The surface of deuterolysin, from Pyricularia, that this nanobody covered combined a largely nonpolar loop near the N-terminus, neighboring helices with both charged and aliphatic side chains, and a cluster of glutamates. All structures and effects on binding described here came from computation rather than experiment.

Target sequence: MLFLFILGYLYTPATSAFINTGTFLQPINNYKEFSNDIHGALNKRAYIQKGSQCSSSEASEIRGALESCAVLAQHAFHAVKSDEELFEFIFKTDSTDIQDLVEQNFKKLYEECSRKEDEVYITCEDETGKCKENQGYKNVLGYARIAKEQIVICPNFFNQPESSSEITATNQDTTIMHELAHIILDLPEDFGYEWTGVHKLDSTKSIKNPDSYVIFAQCARYGSCY

Starting nanobody sequence: QVQLVESGGGLVQAGGSLRLSCAVSGRIRRLNVLGWFRQAPGKEREFVAGIILFSDRTYVADSAKGRFTISRDNAKNSVYLQMDSLKPEDTALYYCAASTLLFGEDFRSPTEYVYWGQGTQVTVSS

Predicted structure:
Amino acid sequence: MLFLFILGYLYTPATSAFINTGTFLQPINNYKEFSNDIHGALNKRAYIQKGSQCSSSEASEIRGALESCAVLAQHAFHAVKSDEELFEFIFKTDSTDIQDLVEQNFKKLYEECSRKEDEVYITCEDETGKCKENQGYKNVLGYARIAKEQIVICPNFFNQPESSSEITATNQDTTIMHELAHIILDLPEDFGYEWTGVHKLDSTKSIKNPDSYVIFAQCARYGSCY
Amino acid sequence: QVQLVESGGGLVQAGGSLRLSCAVSGRIRRLNVLGWFRQAPGKEREFVAGIILFSDRTYVADSAKGRFTISRDNAKNSVYLQMDSLKPEDTALYYCAASTLLFGEDFRSPTEYVYWGQGTQVTVSS
Repeated sequence: MLFLFILGYLYTPATSAFINTGTFLQPINNYKEFSNDIHGALNKRAYIQKGSQCSSSEASEIRGALESCAVLAQHAFHAVKSDEELFEFIFKTDSTDIQDLVEQNFKKLYEECSRKEDEVYITCEDETGKCKENQGYKNVLGYARIAKEQIVICPNFFNQPESSSEITATNQDTTIMHELAHIILDLPEDFGYEWTGVHKLDSTKSIKNPDSYVIFAQCARYGSCY
Repeated sequence: QVQLVESGGGLVQAGGSLRLSCAVSGRIRRLNVLGWFRQAPGKEREFVAGIILFSDRTYVADSAKGRFTISRDNAKNSVYLQMDSLKPEDTALYYCAASTLLFGEDFRSPTEYVYWGQGTQVTVSS
């Protein structure tokens, strides 16, 4: 089926139906589904879309990081309601409405990390040059181009471990989750980074902060947050 | 990233019924809240009804309670406003709106909504 979309800066005239939209969110009522999905995701393979400009070796590392990101999201999803002390510690609220929101947000992150949804394009090509922005001796690991629904993976990403039980470590999997949160959860700002930055936020900012999700997921997976 | 298209407006006699539809396209999975607002001539845009998609909780403005019902059809990616027992004071331009964020508990405020339809006119004659 072929349509032309005339809003030039928003869409190219490729073969397209109405936008492939999925379905509305619904209350979650099958919590065991994620265990089976994690195993299926590993067998199905994380993948990188065509034209990524990632080498074969780079693509392999990114696929591993995506799979580890999916595991983080699954642990976080279950912990939202099963570890209410951790939830309140990170998100600064015991509101069941906010628990429902954050639980859905981790489901969205899981679906993207496992490539059950592939809305975000992952590339190794740094068109903007942001990978070379150096704050002293450190380079950016990756960044989100929210309007393009794109994540750029920077060269220094490949110098990091895929995952780590060190809650404060920056890893390949946590970097991917952080950048996905900007796009998938529509979180354009970073209100705080790492443990100290996340801990200082109130509830309003915590639910809008990518690193608050990352830290919660690390704590949920490894159990040594505090 | 999200488009909203209202339909179903028109002219109806007092005591009658209309059903408004809001067809949603784009990144639907990112939407957390859908709502209906209305604006009468010379008045500010006001909340009519809303649904929190991840909890199925619905809210209806006091002026419309017992008369209006919000619902959704996931298969058609649509949200509906069933309006019964219509009154002349229900005459307004009705808008569908959506949000990808949760702004506290006050989804009744139009400033909490990011995406808006063009509106559909409802006119209730006496």

Residues are numbered sequentially along each chain, not by an antibody numbering scheme.

In the starting model, the nanobody's Val24, Ile28, Leu34, Leu53, Asn74 and Val79 gathered around target Phe24. CDR1 faced the glutamates, CDR2 lay along the helix carrying target Asp97 and Gln104, and CDR3 reached target Asp186.

## Design 1: R29S

R29S was computed to be strongly unfavorable relative to the starting nanobody. Arg29, in CDR1, had formed salt bridges with target Glu111, Glu117 and Glu119. Serine is short and neutral, so it could neither span this acidic cluster nor offset its charge, which probably explains the result. The variant could not be placed reliably on the target, and the starting sequence was kept.

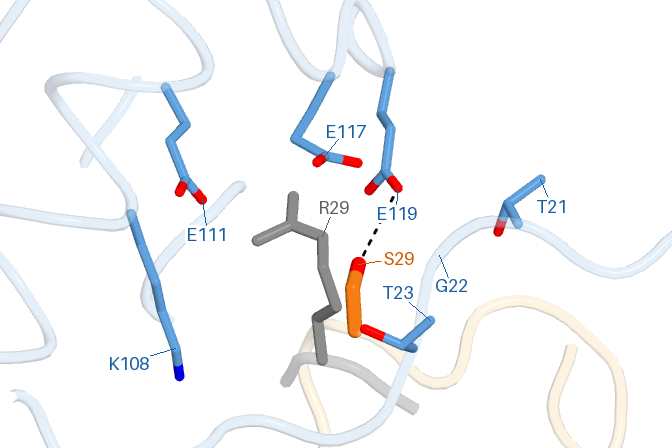
R29S is shown near target Glu111, Glu117 and Glu119, with the old side chain in gray, the new one in orange and target residues in blue. Here and below, any dashes link polar atoms that lie close in one sampled model; the text counts only contacts that most of the models share.

## Design 2: I28T/R29S/R57K

The computed effect of I28T/R29S/R57K was also very unfavorable. In CDR1, Ile28 had rested against target Thr23 and Phe24, and threonine offered less nonpolar surface. In CDR2, lysine preserved the charge with which Arg57 had paired with target Asp97. No dependable model of the complex emerged. Because R29S alone had done comparable damage, little could be learned about the other mutations, and none was retained.

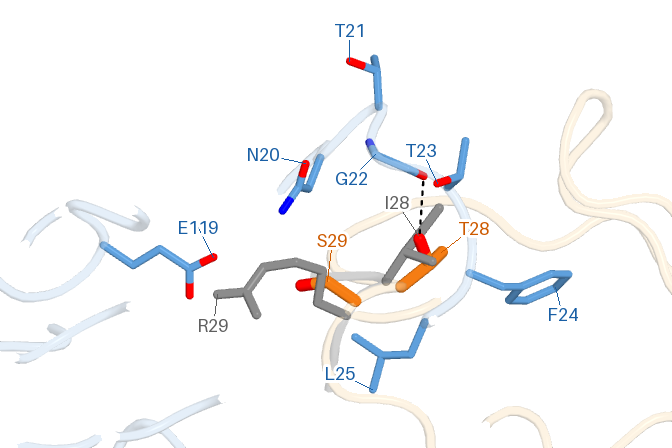
I28T and R29S are shown with target Thr23, Phe24 and Glu119.

## Design 3: R57K/L102W

R57K/L102W was computed to be favorable. Lys57 maintained the salt bridge to target Asp97. In CDR3, Leu102 had touched target Leu101, whereas the larger Trp102 lay against target Asp97 and Ile98. The broad indole ring may have covered this helix more effectively, although neither mutation was tested alone. Both were carried forward in what became the best design so far.

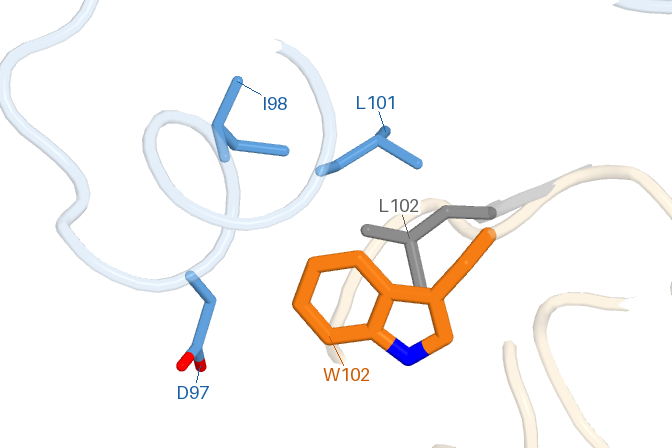
L102W is shown beside target Asp97, Ile98 and Leu101.

## Design 4: F54Y

Added to design 3, F54Y was computed to be unfavorable. Phe54, in CDR2, had sat between target Leu25 and the helix residues Asp100, Leu101 and Gln104. Tyrosine kept the helix contacts but lost Leu25. Its hydroxyl gained no hydrogen bond to the target, and a polar group can be costly to shield from water without such a partner. Phenylalanine was retained.

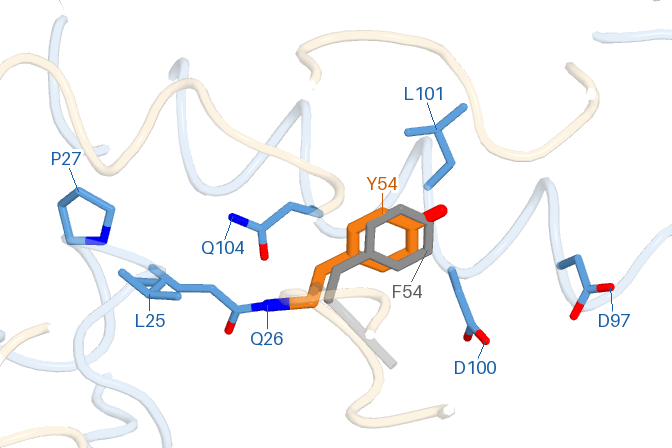
F54Y is shown among target Leu25, Asp100, Leu101 and Gln104.

## Design 5: F54Y/F103Y

The pair F54Y/F103Y likewise gave an unfavorable computed result against design 3. In CDR3, Tyr103 leaned on target Lys208 just as Phe103 had, while elsewhere the nanobody's Leu34 lost contact with target Phe24. This time Tyr54 kept all of the phenylalanine's partners, including target Leu25. Loss of that leucine contact was therefore unlikely to be a general explanation, and the added hydroxyl remained a plausible one. Both mutations were discarded.

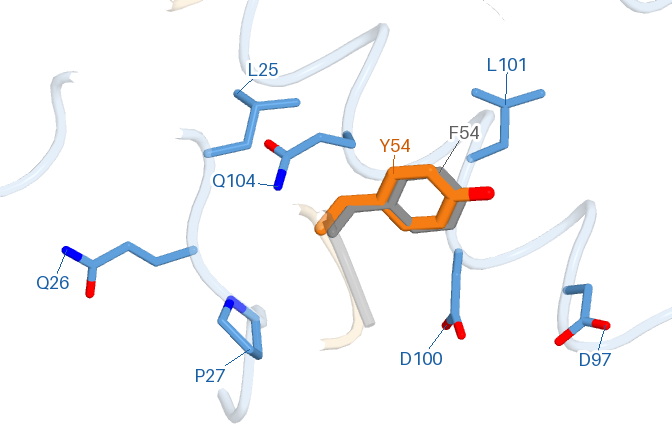
F54Y is shown with the target's Leu25 and its helix residues Asp100, Leu101 and Gln104.

## Design 6: L31I/L101N/F103S

Together, L31I/L101N/F103S were computed to be favorable relative to design 3. The clearest new interaction was in CDR3. The nanobody's Leu101 had only grazed target Leu185, Asp186 and Leu187, but Asn101 settled against Asp186 and hydrogen-bonded to its backbone. An amide suits an exposed stretch of loop because it can satisfy main-chain polar groups that leucine cannot.

Ile31, in CDR1, brushed target Leu25 as leucine had. Ser103 gave up the close contact with target Lys208 and lay only loosely near it. The nanobody also lost the hydrogen bond from Asn32 to target Lys108, the contact of Asn74 with target Gln26, and that of Trp102 with target Asp97. The new backbone hydrogen bond may have outweighed these losses, but the gain could be assigned only to the set, which was carried forward whole.

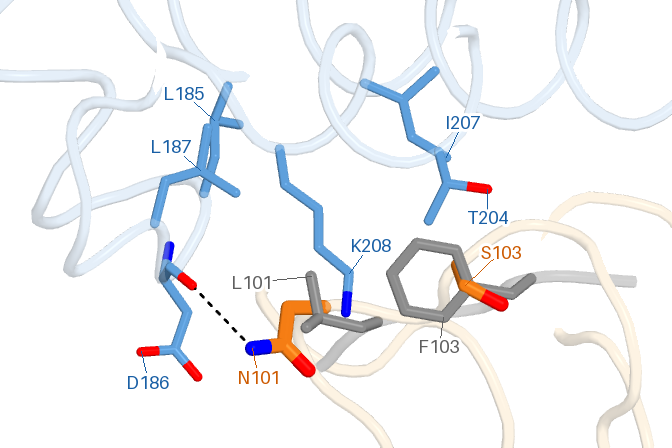
L101N and F103S are shown near target Asp186, Leu187, Ile207 and Lys208.

## Design 7: R27S/F54Y

Compared with design 6, R27S/F54Y was computed to be unfavorable. Arg27, in CDR1, had formed salt bridges with target Glu119 and Glu149, whereas serine merely skimmed target Thr21 and Glu149. Tyr54 kept the contacts of Phe54. Elsewhere, the nanobody's Gln3 met target Phe18, its Gly26 backbone hydrogen-bonded to target Asn20, and its Asn32 regained target Lys108, yet these additions did not compensate. The lost charge may have mattered, but F54Y had already been detrimental alone. Design 6 remained the best design so far.

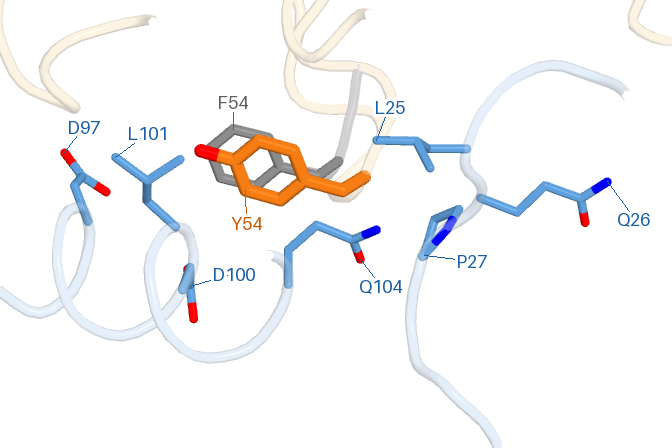
F54Y is shown next to target Leu25, Pro27, Asp100, Leu101 and Gln104.

## Design 8: R27M/T100M/E105A

A large unfavorable effect was computed for R27M/T100M/E105A. Methionine retained much of the length of Arg27 but none of its charge, and the salt bridges to target Glu119 and Glu149 disappeared. In CDR3, Met100 could not reproduce the hydrogen bond from Thr100 to target Asp186, and neighboring Asn101 no longer fitted closely against that residue. Glu105 had been only a marginal neighbor of target Ser203 and Thr204, and alanine made no lasting contact.

New hydrogen bonds, from the nanobody's Gly26 backbone to target Asn20 and from its Arg30 to the backbone of target Ile183, did not rescue the design. Replacing polar partners of acidic residues with nonpolar ones was the likely cause, and the mutations were dropped.

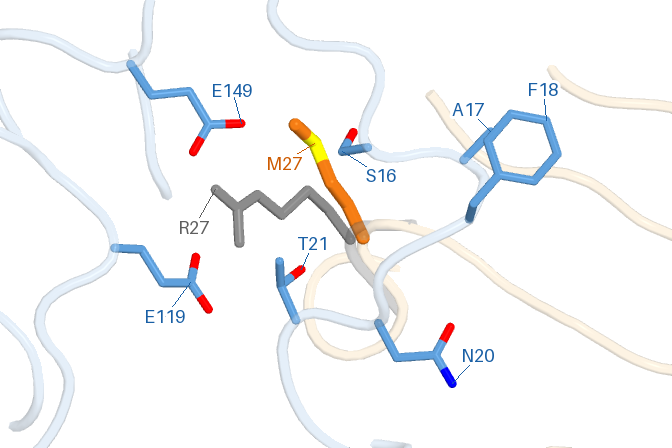
R27M is shown near target Thr21, Glu119 and Glu149.

## Design 9: N32D

The single mutation N32D was computed to be favorable. In design 6, Asn32 of CDR1 had made only faint contact with target Leu25, Leu101 and Lys108. Aspartate, nearly identical in shape but negatively charged, formed a salt bridge with Lys108. This pairing probably accounted for the gain, which came even though the nanobody's Arg27 lost its salt bridge to target Glu119. The same loop thus presented arginines to the glutamates and an acid to the lysine. Asp32 was kept, making this the best design so far.

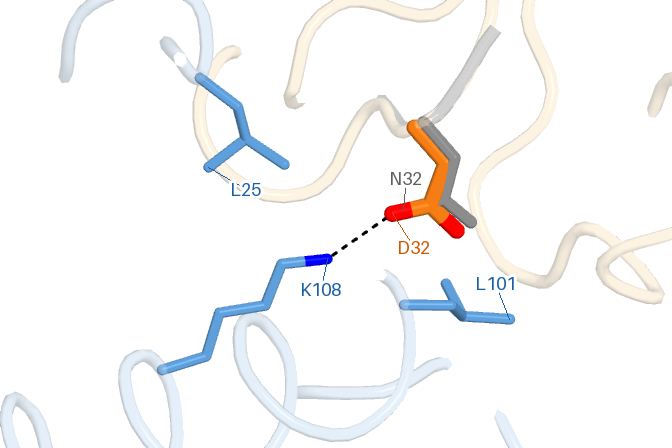
N32D is shown with target Leu25, Leu101 and Lys108.

## Design 10: S103M

Against design 9, the computed effect of S103M was unfavorable. Ser103 had lightly touched target Ile98, Leu101, Ile207 and Lys208, and methionine pressed more closely against the last two. The contacts did not explain the decline, but they illustrated that added packing need not improve a design. Serine stayed.

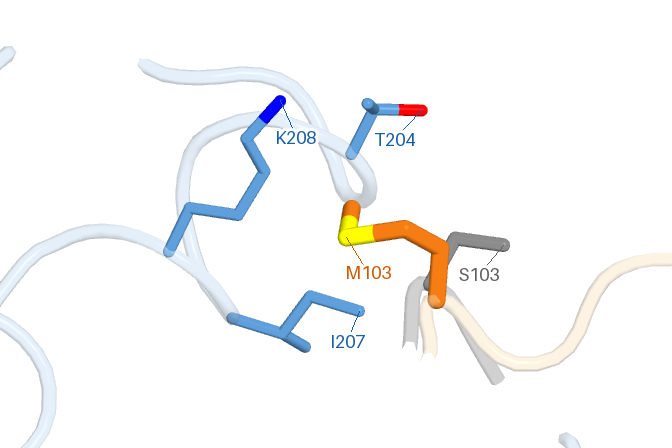
S103M is shown beside target Thr204, Ile207 and Lys208.

## Design 11: L34I

L34I was computed to be essentially neutral. At this CDR1 position, both isomers lay against target Phe24, suggesting that the aromatic ring accepted either branching pattern. With no clear gain, Leu34 was retained.

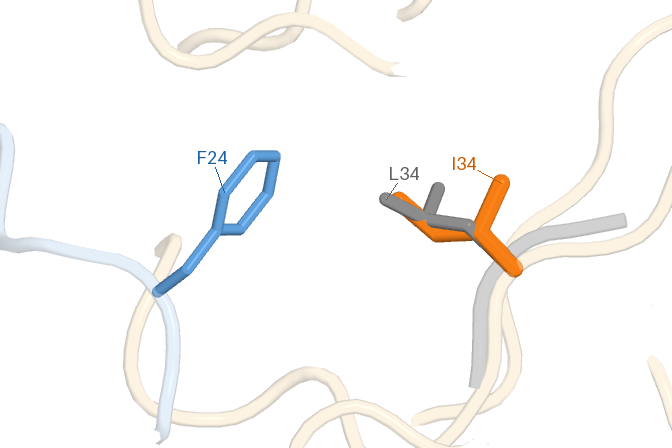
L34I is shown against target Phe24.

## Design 12: R29S/I31L/F54Y

Introducing R29S/I31L/F54Y into design 9 was computed to be highly unfavorable. Arg29 had by then extended its salt bridges to target Glu112 as well as Glu111, Glu117 and Glu119. I31L restored the original residue at the edge of target Leu25, and F54Y again added a hydroxyl beside the helix. The variant's position on the target was too uncertain to interpret. As in design 1, losing Arg29 was probably the main cause, and nothing was carried forward.

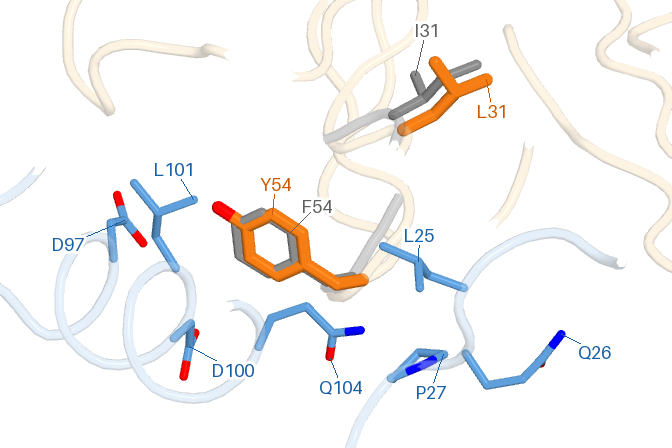
I31L and F54Y are shown near target Leu25, Asp100, Leu101 and Gln104.

## Design 13: R30D/K57T/W102Y

R30D/K57T/W102Y was computed to be sharply unfavorable. Arg30, in CDR1, had paired with target Glu119 and Glu149 while resting on target Ile183 and Ile184, so aspartate brought a like charge to an acidic site. Threonine removed the charge that Lys57 had offered target Asp97. Trp102, replaced by tyrosine, had been only loosely touching target Leu101 and Ile207. No reliable complex was obtained. The charge changes seemed the likeliest causes, though their effects could not be separated, and design 9 was kept.

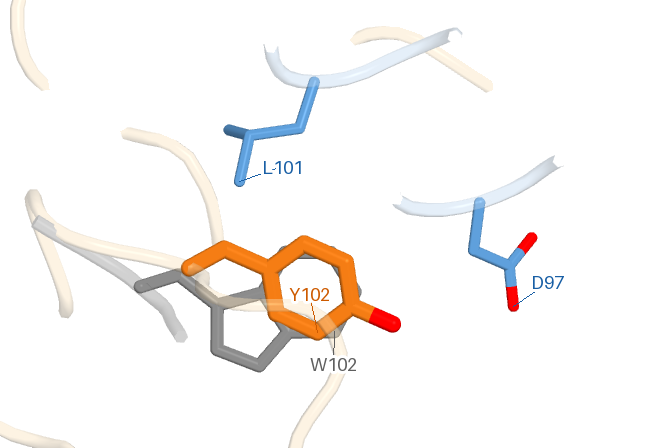
W102Y is shown near target Asp97 and Leu101, with the variant superimposed on the earlier design's pose.

## Design 14: N101S/E105M/V114E

The CDR3 mutations N101S/E105M/V114E were computed to be very unfavorable as well. Asn101 had hydrogen-bonded to the backbone of target Asp186, which the shorter serine might not reach. Val114 had lain at the fringe of the same aspartate, where a glutamate could be repelled. Glu105 had only brushed target Ile98 and Ser203. Without a trustworthy model of the variant, these explanations remained tentative, and the mutations were not retained.

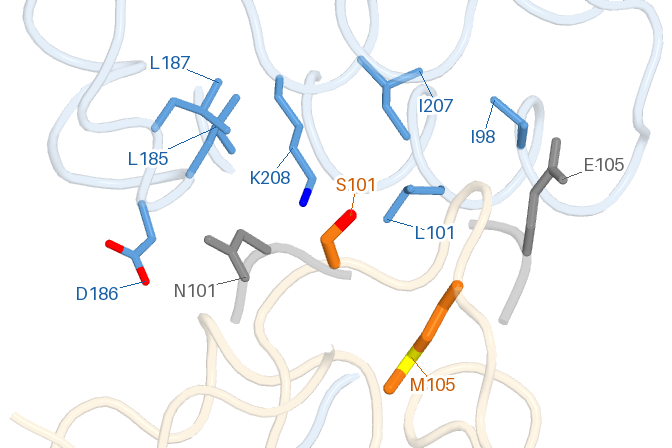
N101S and E105M are shown near target Ile98, Asp186, Ile207 and Lys208, with the variant superimposed on the earlier design's pose.

## What the predictions favored

Design 9 was the best overall. It carried L31I/N32D/R57K/L101N/L102W/F103S, had a confidently modelled interface, and was computed to be far more favorable than the starting nanobody.

Final nanobody sequence: QVQLVESGGGLVQAGGSLRLSCAVSGRIRRIDVLGWFRQAPGKEREFVAGIILFSDKTYVADSAKGRFTISRDNAKNSVYLQMDSLKPEDTALYYCAASTNWSGEDFRSPTEYVYWGQGTQVTVSS

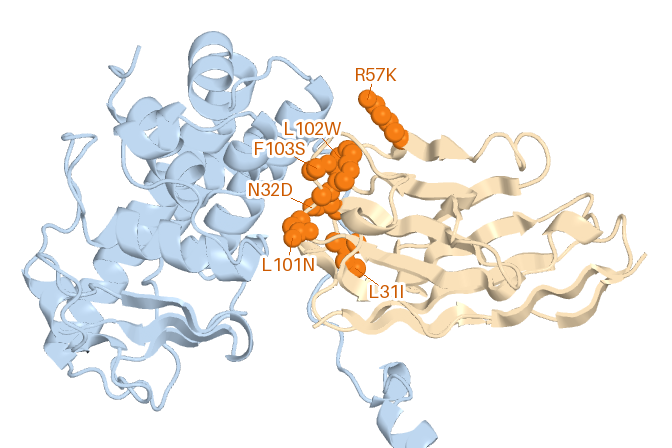
The final complex is shown with the target in pale blue, the nanobody in pale orange and the side chains that differ from the start as orange spheres.

The predictions favored long, positive side chains facing the target's glutamates, most clearly Arg29, supported by Arg27 and Arg30. They also favored aspartate at nanobody position 32 opposite target Lys108, and the models kept a basic residue at position 57 opposite target Asp97. Target Phe24 was enclosed by mostly aliphatic side chains, with leucine or isoleucine serving equally at position 34, while Phe54 covered the adjacent helix. At target Asp186, the favored design used the small, neutral hydrogen-bonding residues Thr100 and Asn101.

The predictions argued against removing Arg29, placing tyrosine at position 54, or enlarging Ser103 to methionine. Less directly, since these mutations came only in combinations, they argued against neutralizing Arg27, reversing the charge of Arg30, or bringing acidic or bulky nonpolar side chains up to target Asp186.